Researcher: The target is glutathione synthetase from Alphaproteobacteria: MECLNLHDFDVVWLRQDPPFDMGYITTTHLLDFLVPDTLVVNNPFWVRNFPEKLLMLKFSDLIPPTTIARDLDVLKKFRTANGDVIVKPLYGNGGAGVFRLQPEDQNIASLHELFCNINTEPLIIQKYLADVVKGDKRVILVDGEPIGAINRIPAAGETRSNMHVGGRPEKIALTKRDKEICSIIGPTLRKRGQLFVGIDIIGDYLTEINVTSPTGLQELDRFDGINAAGLIWDAIEKKL

The starting minibinder is: LPRRNRDPGYRRILILVSDYQVIPVIYRGRITLRVFNARGRLVQEEEADADYFDFIVRDEDGRELLRLRRR

The two are predicted to dock like this:
């Protein structure tokens, strides 16, 4: 690897793929030394301190019933209160390690044990949204403003919690509710320097805010005839 | 510290993706892209009009890591 002086750059754009691990976190700590002289996209302090599943908790009115816990009894109580539930790693992405627990599943204790053996963090536990069969919408925001959306339809026969991965993309327009969600979260994203963001919406609910390396730009450009990369580039230049 | 005053026609950008370093430099209406792989070797170098370019960066398996495009 060639050694570079990062202070020589006008912009550092972090497009590192998951996982959100100590390596990723360490990179964001090192990038903090560049701010504000170098524009870091997205702002490394806020990427680190409010990653995708923690950031959405600040918007409790926009998300389905959700709790964070590692305790099996909390998981059991949450399922009793909410029916079908989704269990996710707190720092996972792309559907990895996501499980749906139906009320009749007898394996809750075994699944919890397995999950806790492979993950050290608490679980994010969330009400299952049946509307996902109609699609899981990815909305792209640039500097807090939505630029468009794609829908992701689960594969035929999909019965499990992998609803954000492997879906078939399709063209979709932003609804009034989508725009409302974006208008509520947008000011926070702008204030915190989260310039390039993807969010997931199922039905009327926000389910994810991806501030690390959101996908869907290729599909959005194809479906809507826009230049999403150019819009991001323009927003970067406006900040210089 | 305040943001440094820089030549508005000159931009040096670092994009960190999959341990690759992707470095577009804009100067006098041209954009020059240099891409260094995870081992620090230069694997791609292209130049285009800064107002109209379409660069695709791929890993050693041919998988698209990044696309930089301006119309």
């Amino acid at each position: 690897m060639e050694c570079l002086n990062l202070h020589d750059f006008d912009v550092v754009w972090l497009r590192q793929d998951p996982p959100f691990d100590m390596g990723y976190i360490t990179t964001t700590h090192l990038l903090d030394f560049l701010v504000p002289d170098t524009l870091v996209v997205n702002n490394p302090f806020w990427v680190r301190n409010f990653p995708e599943k923690l950031l959405m908790l600040k918007f409790s009115d926009l998300i389905p019933p959700t709790t964070i816990a590692r305790d099996l009894d909390v998981l059991k109580k949450f399922r009793t209160a909410n029916g079908d539930v989704i269990v996710k790693p707190l720092y996972g992405n792309g559907g990895a390690g996501v499980f749906r627990l139906q009320p009749e599943d007898q394996n809750i204790a075994s699944l919890h044990e397995l999950f806790c053996n492979i993950n050290t963090e608490p679980l994010i536990i969330q009400k299952y949204l049946a509307d996902v069969v109609k699609g899981d919408k990815r909305v792209i925001l640039v500097d807090g403003e939505p630029i468009g959306a794609i829908n992701r339809i689960p594969a035929a026969g999909e019965t499990r919690s992998n609803m954000h991965v492997g879906g078939r993309p399709e063209k979709i327009a932003l609804t009034k509710r989508d725009k409302e969600i974006c208008s509520i979260i947008g000011p926070t994203l702008r204030k915190r320097g989260q310039l390039f963001v993807g969010i997931d919406i199922i039905g009327d609910y926000l389910t994810e805010i991806n501030v690390t390396s959101p996908t869907g730009l290729q599909e959005l450009d194809r479906f809507d005839g826009i230049n999403a990369a150019g819009l991001i580039w323009d927003a970067i230049e406006k900040k210089l | 510290l305040p943001r440094r005053n820089r030549d508005p026609g000159y931009r040096r950008i670092l994009i960190l993706v999959s341990d690759y370093q992707v470095i577009p430099v804009i100067y006098r209406g041209r954009i020059t892209l240099r891409v260094f792989n995870a081992r620090g070797r230069l694997v791609q170098e292209e130049e285009a009009d800064a107002d109209y370019f379409d660069f695709i960066v791929r890993d050693e398996d041919g998988r698209e890591l990044l696309r930089l495009r301006r119309r």

Modeller: All structures and binding outcomes here are computed predictions, with no affinity measurements behind them.

Researcher: Is binding preserved with asparagine in place of the binder's Leu14 and lysine in place of Leu66?

Modeller: No, predicted binding falls sharply, and no reliable pose emerges. Leu14, in the binder's first strand, pairs backbones with the target's Val11 and Trp13 and rests against Phe9 and Val12. Polar asparagine probably suits that greasy patch poorly, though Lys66 may contribute.

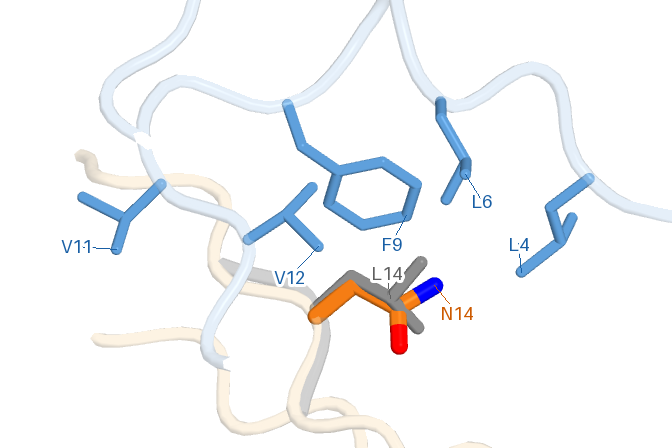
Asparagine replacing Leu14 near the target's Phe9 and Val12, with the old side chain gray, the new orange and target residues blue. In every panel, a dashed line is a polar contact in that particular model; the text counts only contacts that most of the models share.

Researcher: Tell me what leucine in place of Arg12 and lysine in place of Arg70 do to affinity.

Modeller: They leave predicted affinity about level. Leu12 keeps the backbone bonds to the target's Asp10 and the contact with Phe9, adding Asp8. Lys70 gives up salt bridges to the target's Asp234 and Glu237, perhaps offset by new hydrogen bonds from the binder's Arg3.

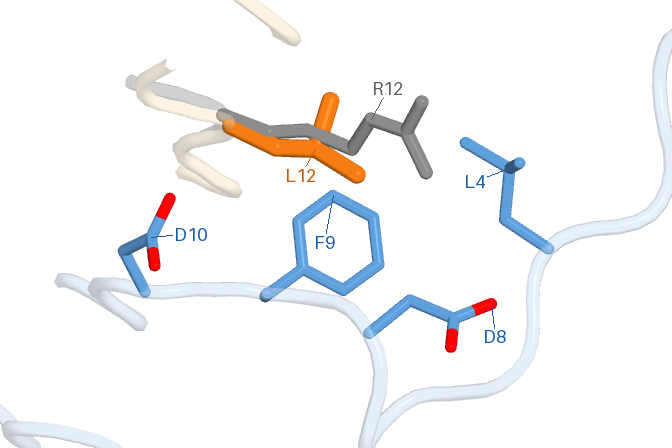
Leucine replacing Arg12 beside the target's Asp8, Phe9 and Asp10.

Researcher: Give me a call on isoleucine in place of Gln21, phenylalanine in place of Leu66 and aspartate in place of Arg69.

Modeller: Indifferent; modelled binding is flat. Positions 21 and 66 have little target contact before or after. Asp69 loses the salt bridge to the target's Asp221, so that pairing seems dispensable.

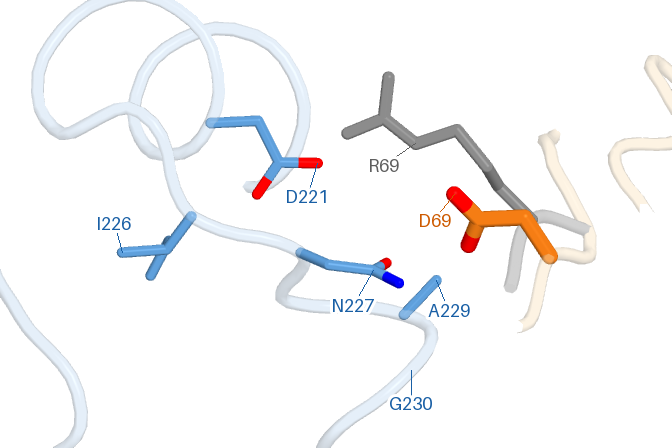
Aspartate replacing Arg69 near the target's Asp221 and Asn227.

Researcher: Does binding hold with arginine in place of Leu1 and histidine in place of Arg71?

Modeller: Yes, it is predicted to be essentially preserved. These are the chain ends. Leu1 only grazes the target's Pro36 and Asp37, Arg1 finds no lasting partner, and either residue at 71 merely brushes Asn227.

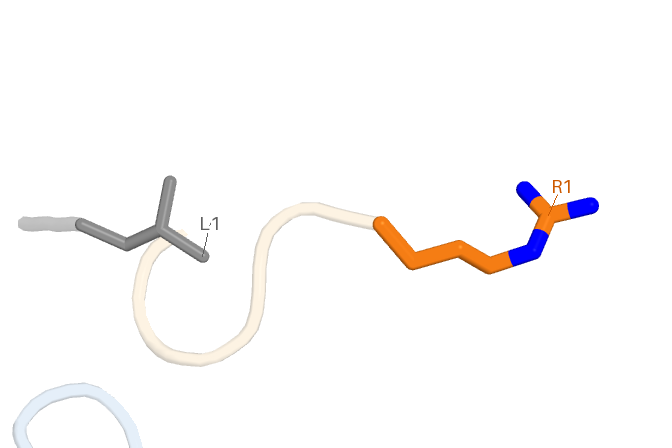
Arginine replacing Leu1, with the old binder overlaid on the new pose and no target residue close enough to draw.

Researcher: What do serine in place of Arg3 and lysine in place of Leu66 do?

Modeller: They lower predicted affinity. Ser3 loses arginine's light contacts. Lys66 forms a salt bridge with the target's Asp17 but crowds the positive Arg15, which also loses contact with the binder's Val17. Repulsion may outweigh the new bridge.

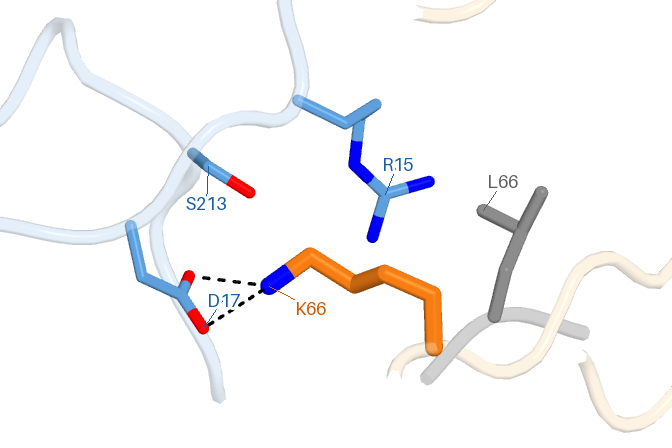
Lysine replacing Leu66 near the target's Arg15 and Asp17.

Researcher: Keep or cut asparagine in place of Leu1, glutamine in place of Leu14 and lysine in place of Arg70?

Modeller: Cut; modelled binding is far worse, with no dependable pose. Earlier candidates tolerate Lys70 and the loss of Leu1, so suspicion falls on Gln14, another polar amide facing the target's Phe9 and Val12.

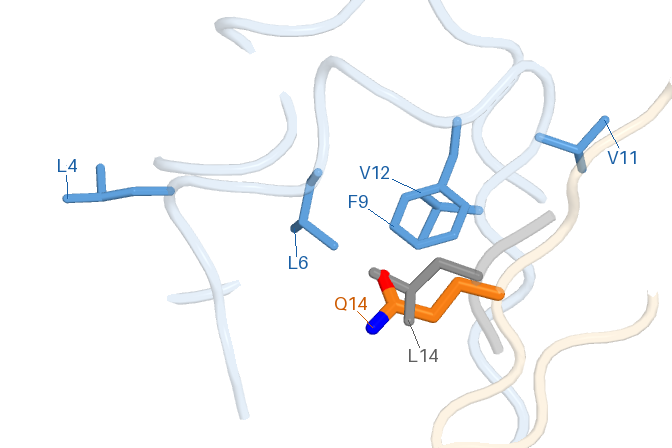
Glutamine replacing Leu14 near the target's Leu6, Phe9 and Val12.

Researcher: Is binding preserved with phenylalanine in place of Pro2 and valine in place of Ser18?

Modeller: No, the prediction is for reduced binding. Phe2 settles against the target's Pro36, but Val18 lacks the hydroxyl that lets serine hydrogen-bond to the target's Asp17. That loss is a plausible cause.

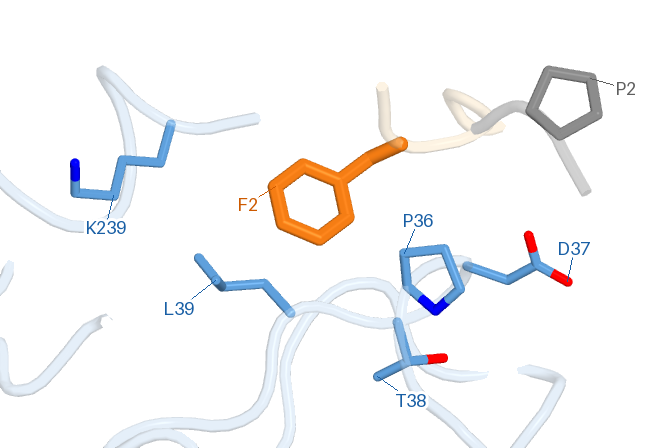
Phenylalanine replacing Pro2 near the target's Pro36 and Asp37, with the old binder overlaid on the new pose.

Researcher: Tell me what valine in place of Pro24 and lysine in place of Gly40 do.

Modeller: They raise predicted affinity, making this the current lead. Val24 keeps proline's contact with the target's Trp233 and may suit the binder's second strand better. Lys40 reaches from a loop to lie against the target's Met1, which glycine scarcely meets. Either could be responsible.

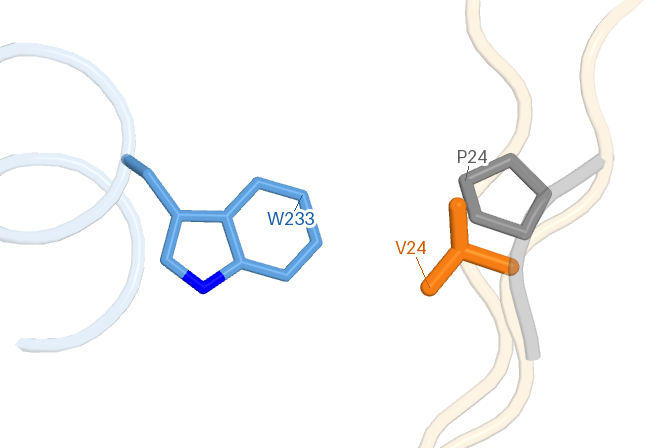
Valine replacing Pro24 beside the target's Trp233.

Researcher: Your call on leucine in place of Arg3, glutamine in place of Arg4 and leucine in place of Ile31?

Modeller: Indifferent; computed binding hardly moves. In the current lead, Arg3 bonds to the target's Asp10 and Asp37, and Ile31 skims Trp233. None of the replacements holds a contact, so those interactions appear optional.

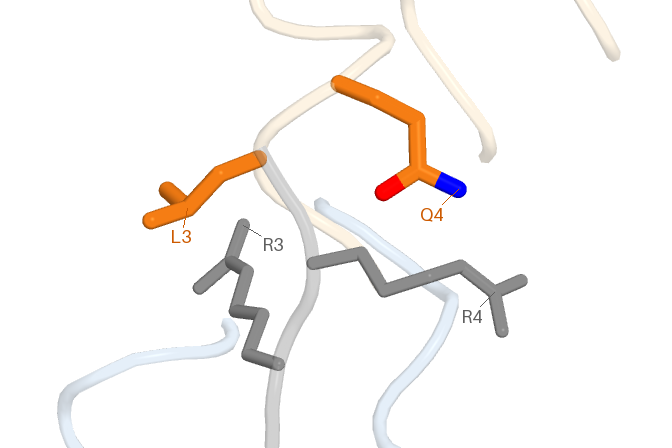
Leucine replacing Arg3 and glutamine replacing Arg4, with the old binder overlaid on the new pose and no target residue close enough to draw.

Researcher: Does binding hold with tyrosine in place of Val17, phenylalanine in place of Val24 and leucine in place of Arg67?

Modeller: It is predicted to improve, and all three join the current lead. Tyr17 lies against the target's Arg15 and Phe24 against Trp233, where rings plausibly offer more surface than valines. Leu67 gains a backbone bond to the target's Asn227, and the binder's Ile31 now also rests on Trp233. The credit can't be divided.

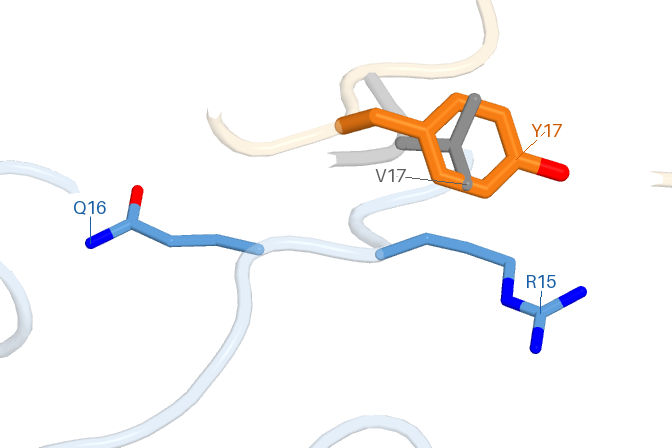
Tyrosine replacing Val17 near the target's Arg15 and Gln16.

Researcher: What do methionine in place of Leu14 and asparagine in place of Asp19 do?

Modeller: They raise modelled affinity, and both enter the current lead. Met14 keeps the strand pairing and the contacts with the target's Phe9 and Val12, and also reaches Leu6. Its longer hydrophobic chain probably fills the patch better. The binder's Tyr17 gains a hydrogen bond to Arg15. Position 19 stays out of steady contact, though an indirect effect is possible.

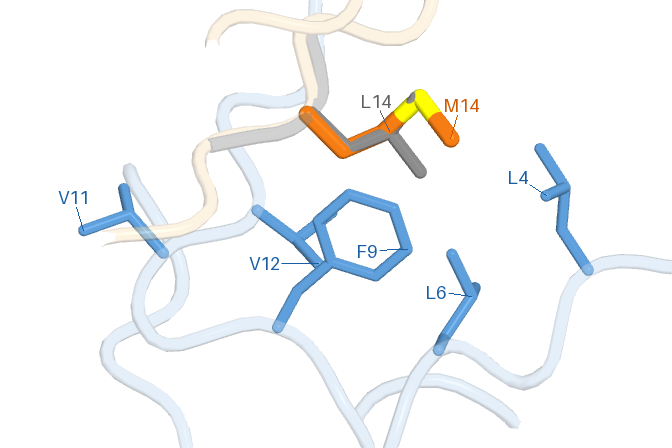
Methionine replacing Leu14 beside the target's Leu6, Phe9 and Val12.

Researcher: Keep or cut methionine in place of Glu64 and glutamate in place of Arg70?

Modeller: Cut; predicted binding worsens greatly. Met64 still touches the target's Gln218 but loses its backbone bond there. Glu70 loses the salt bridge to Glu237, and the binder's Phe24 and Ile31 leave Trp233. Since lysine is tolerated at 70 without that bridge, repulsion from the acidic helix may matter more than the missing bond.

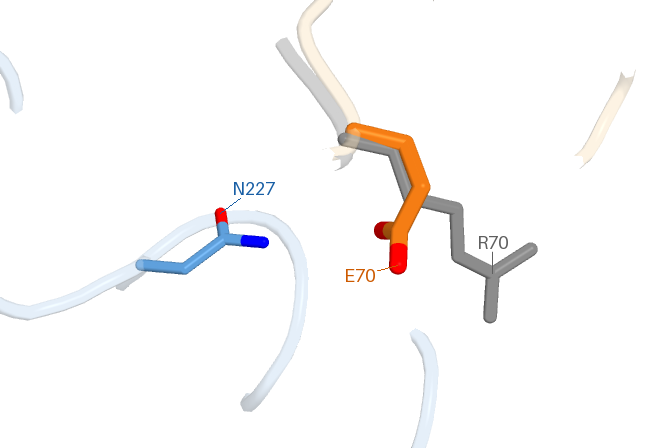
Glutamate replacing Arg70 near the target's Asn227, with the old binder overlaid on the new pose.

Researcher: Is binding preserved with isoleucine in place of Arg12 and tyrosine in place of Leu16?

Modeller: No, it is predicted to be far weaker, with no trustworthy pose. Leu16 sits against the target's Val12 while its backbone pairs with Trp13, Arg15 and Gln16. Tyrosine may be too bulky there. Position 12 accepts leucine earlier, though that doesn't clear isoleucine.

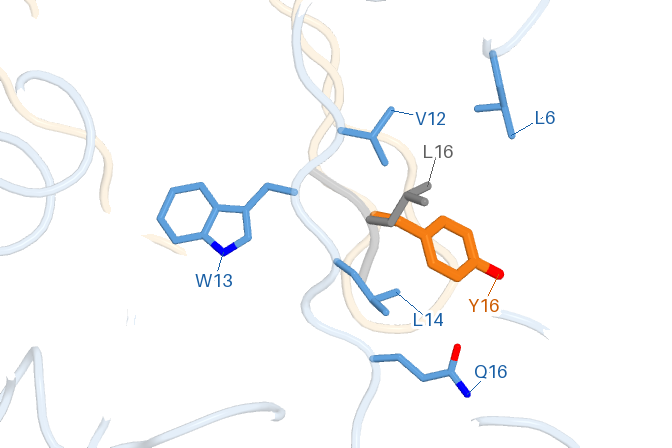
Tyrosine replacing Leu16 near the target's Val12, Trp13 and Leu14.

Researcher: Tell me what tyrosine in place of Phe36 and valine in place of Arg41 do.

Modeller: They leave expected affinity about unchanged. Neither ring at 36 engages the target steadily, and Val41 gives up only a glancing touch on the target's Met1.

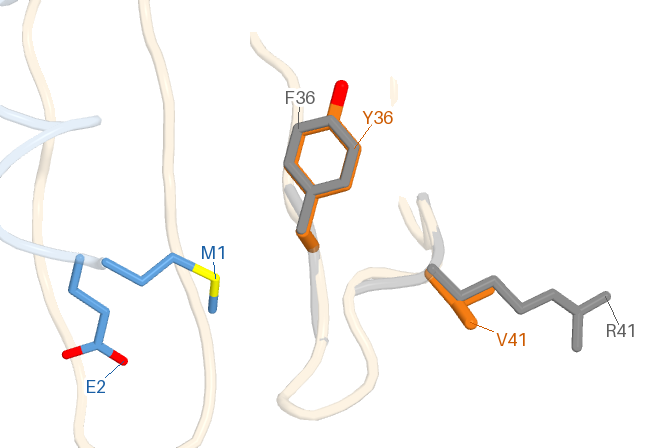
Tyrosine replacing Phe36 and valine replacing Arg41, with the target's Met1 and Glu2.

Researcher: Your call on tyrosine in place of Ile15, glutamine in place of Leu16 and leucine in place of Phe36?

Modeller: Cut; modelled binding worsens. Tyr15 keeps contact with the target's Trp13 and Arg15, and Leu36 stays clear. Gln16 trades the target's Val12 for Leu14 and loses a backbone bond, while the binder's Tyr17 and Ser18 lose their hydrogen bonds. A polar residue at 16 may loosen this end of the strand.

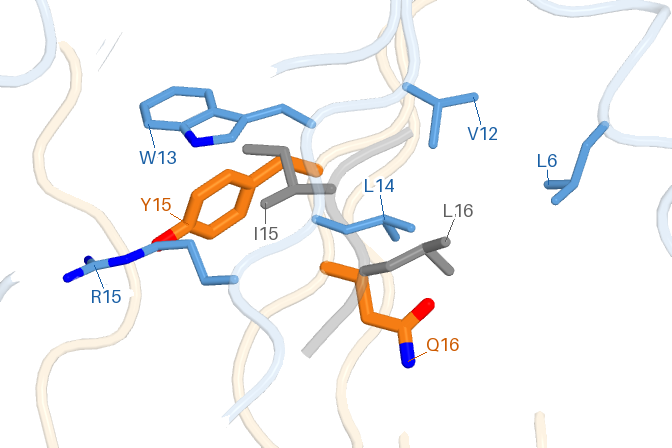
Glutamine replacing Leu16 and tyrosine replacing Ile15 along the target's Val12 to Arg15.

Researcher: Does binding hold with asparagine in place of Ser18, lysine in place of Arg41 and alanine in place of Leu65?

Modeller: No, predicted binding drops steeply. Asn18 keeps the bonds to the target's Asp17 and adds a backbone bond to Arg15, while Lys41 and Ala65 shed only faint contacts. The binder's Leu16 and Tyr17 each lose a hydrogen bond and Ile31 leaves Trp233, but the contacts don't fully explain so large a fall.

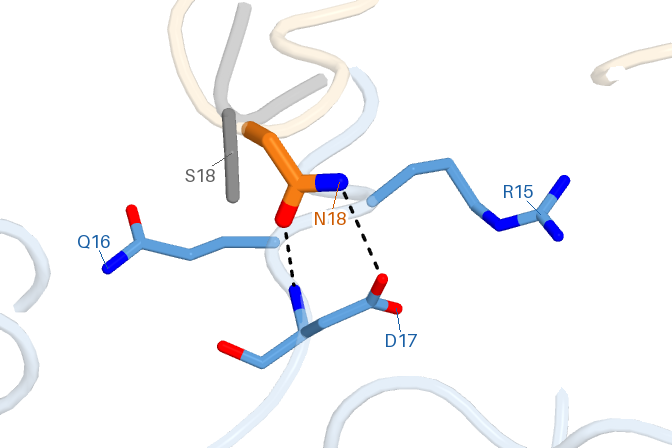
Asparagine replacing Ser18 beside the target's Arg15, Gln16 and Asp17.

Researcher: What do arginine in place of Leu16 and tyrosine in place of Leu67 do?

Modeller: They lower predicted affinity sharply, leaving no credible pose. Arginine probably brings unwelcome bulk and charge to the spot beside the target's Val12. Tyr67 could also disturb the backbone bond to Asn227.

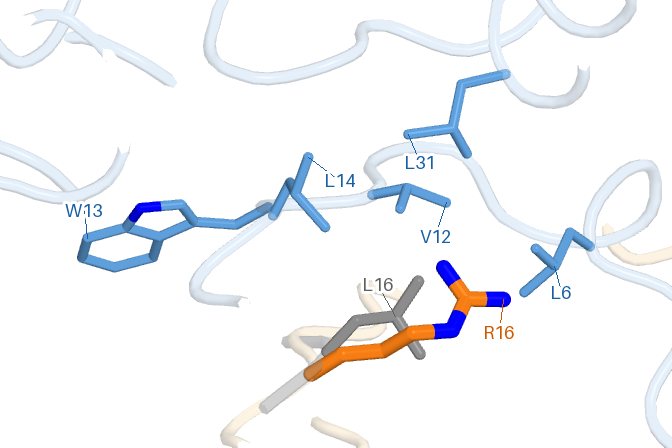
Arginine replacing Leu16 near the target's Leu6, Val12 and Leu14, with the variant overlaid on the earlier design's pose.

Researcher: Which design comes out best overall?

Modeller: The one carrying Met14, Tyr17, Asn19, Phe24, Lys40 and Leu67. It has a confidently modelled interface and is predicted to bind far better than the start: LPRRNRDPGYRRIMILYSNYQVIFVIYRGRITLRVFNARKRLVQEEEADADYFDFIVRDEDGRELLLLRRR

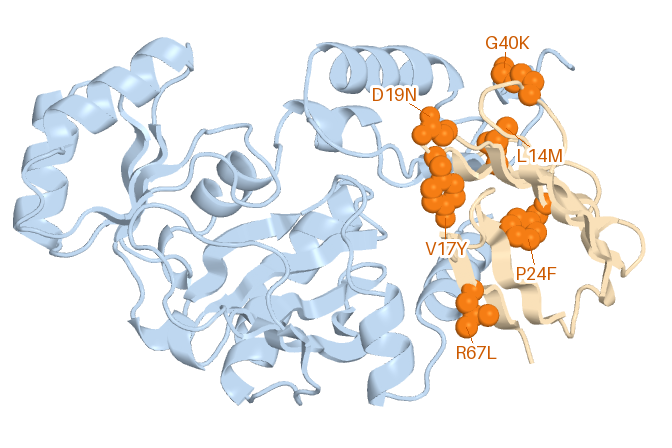
The final complex, with the target pale blue, the binder pale orange and side chains that differ from the start as orange spheres.

Researcher: What does this target want from a binder?

Modeller: The predictions favor a strand, binder residues 12 to 16, paired backbone to backbone with the target's Asp10 through Gln16. Its hydrophobic side chains, methionine at 14 and leucine at 16, cover the target's Leu6, Phe9 and Val12. Just beyond, they favor tyrosine at 17 against the target's Arg15 and serine at 18 bonding to Asp17. The target's Trp233 is best served by a hydrophobic cluster of Ile13, Phe24, Ile31 and Leu68.

They disfavor candidates with polar amides at 14, polar or bulky residues at 16, lysine at 66 or glutamate at 70, though each comes with other changes. The chain ends and several outlying salt bridges appear to matter much less.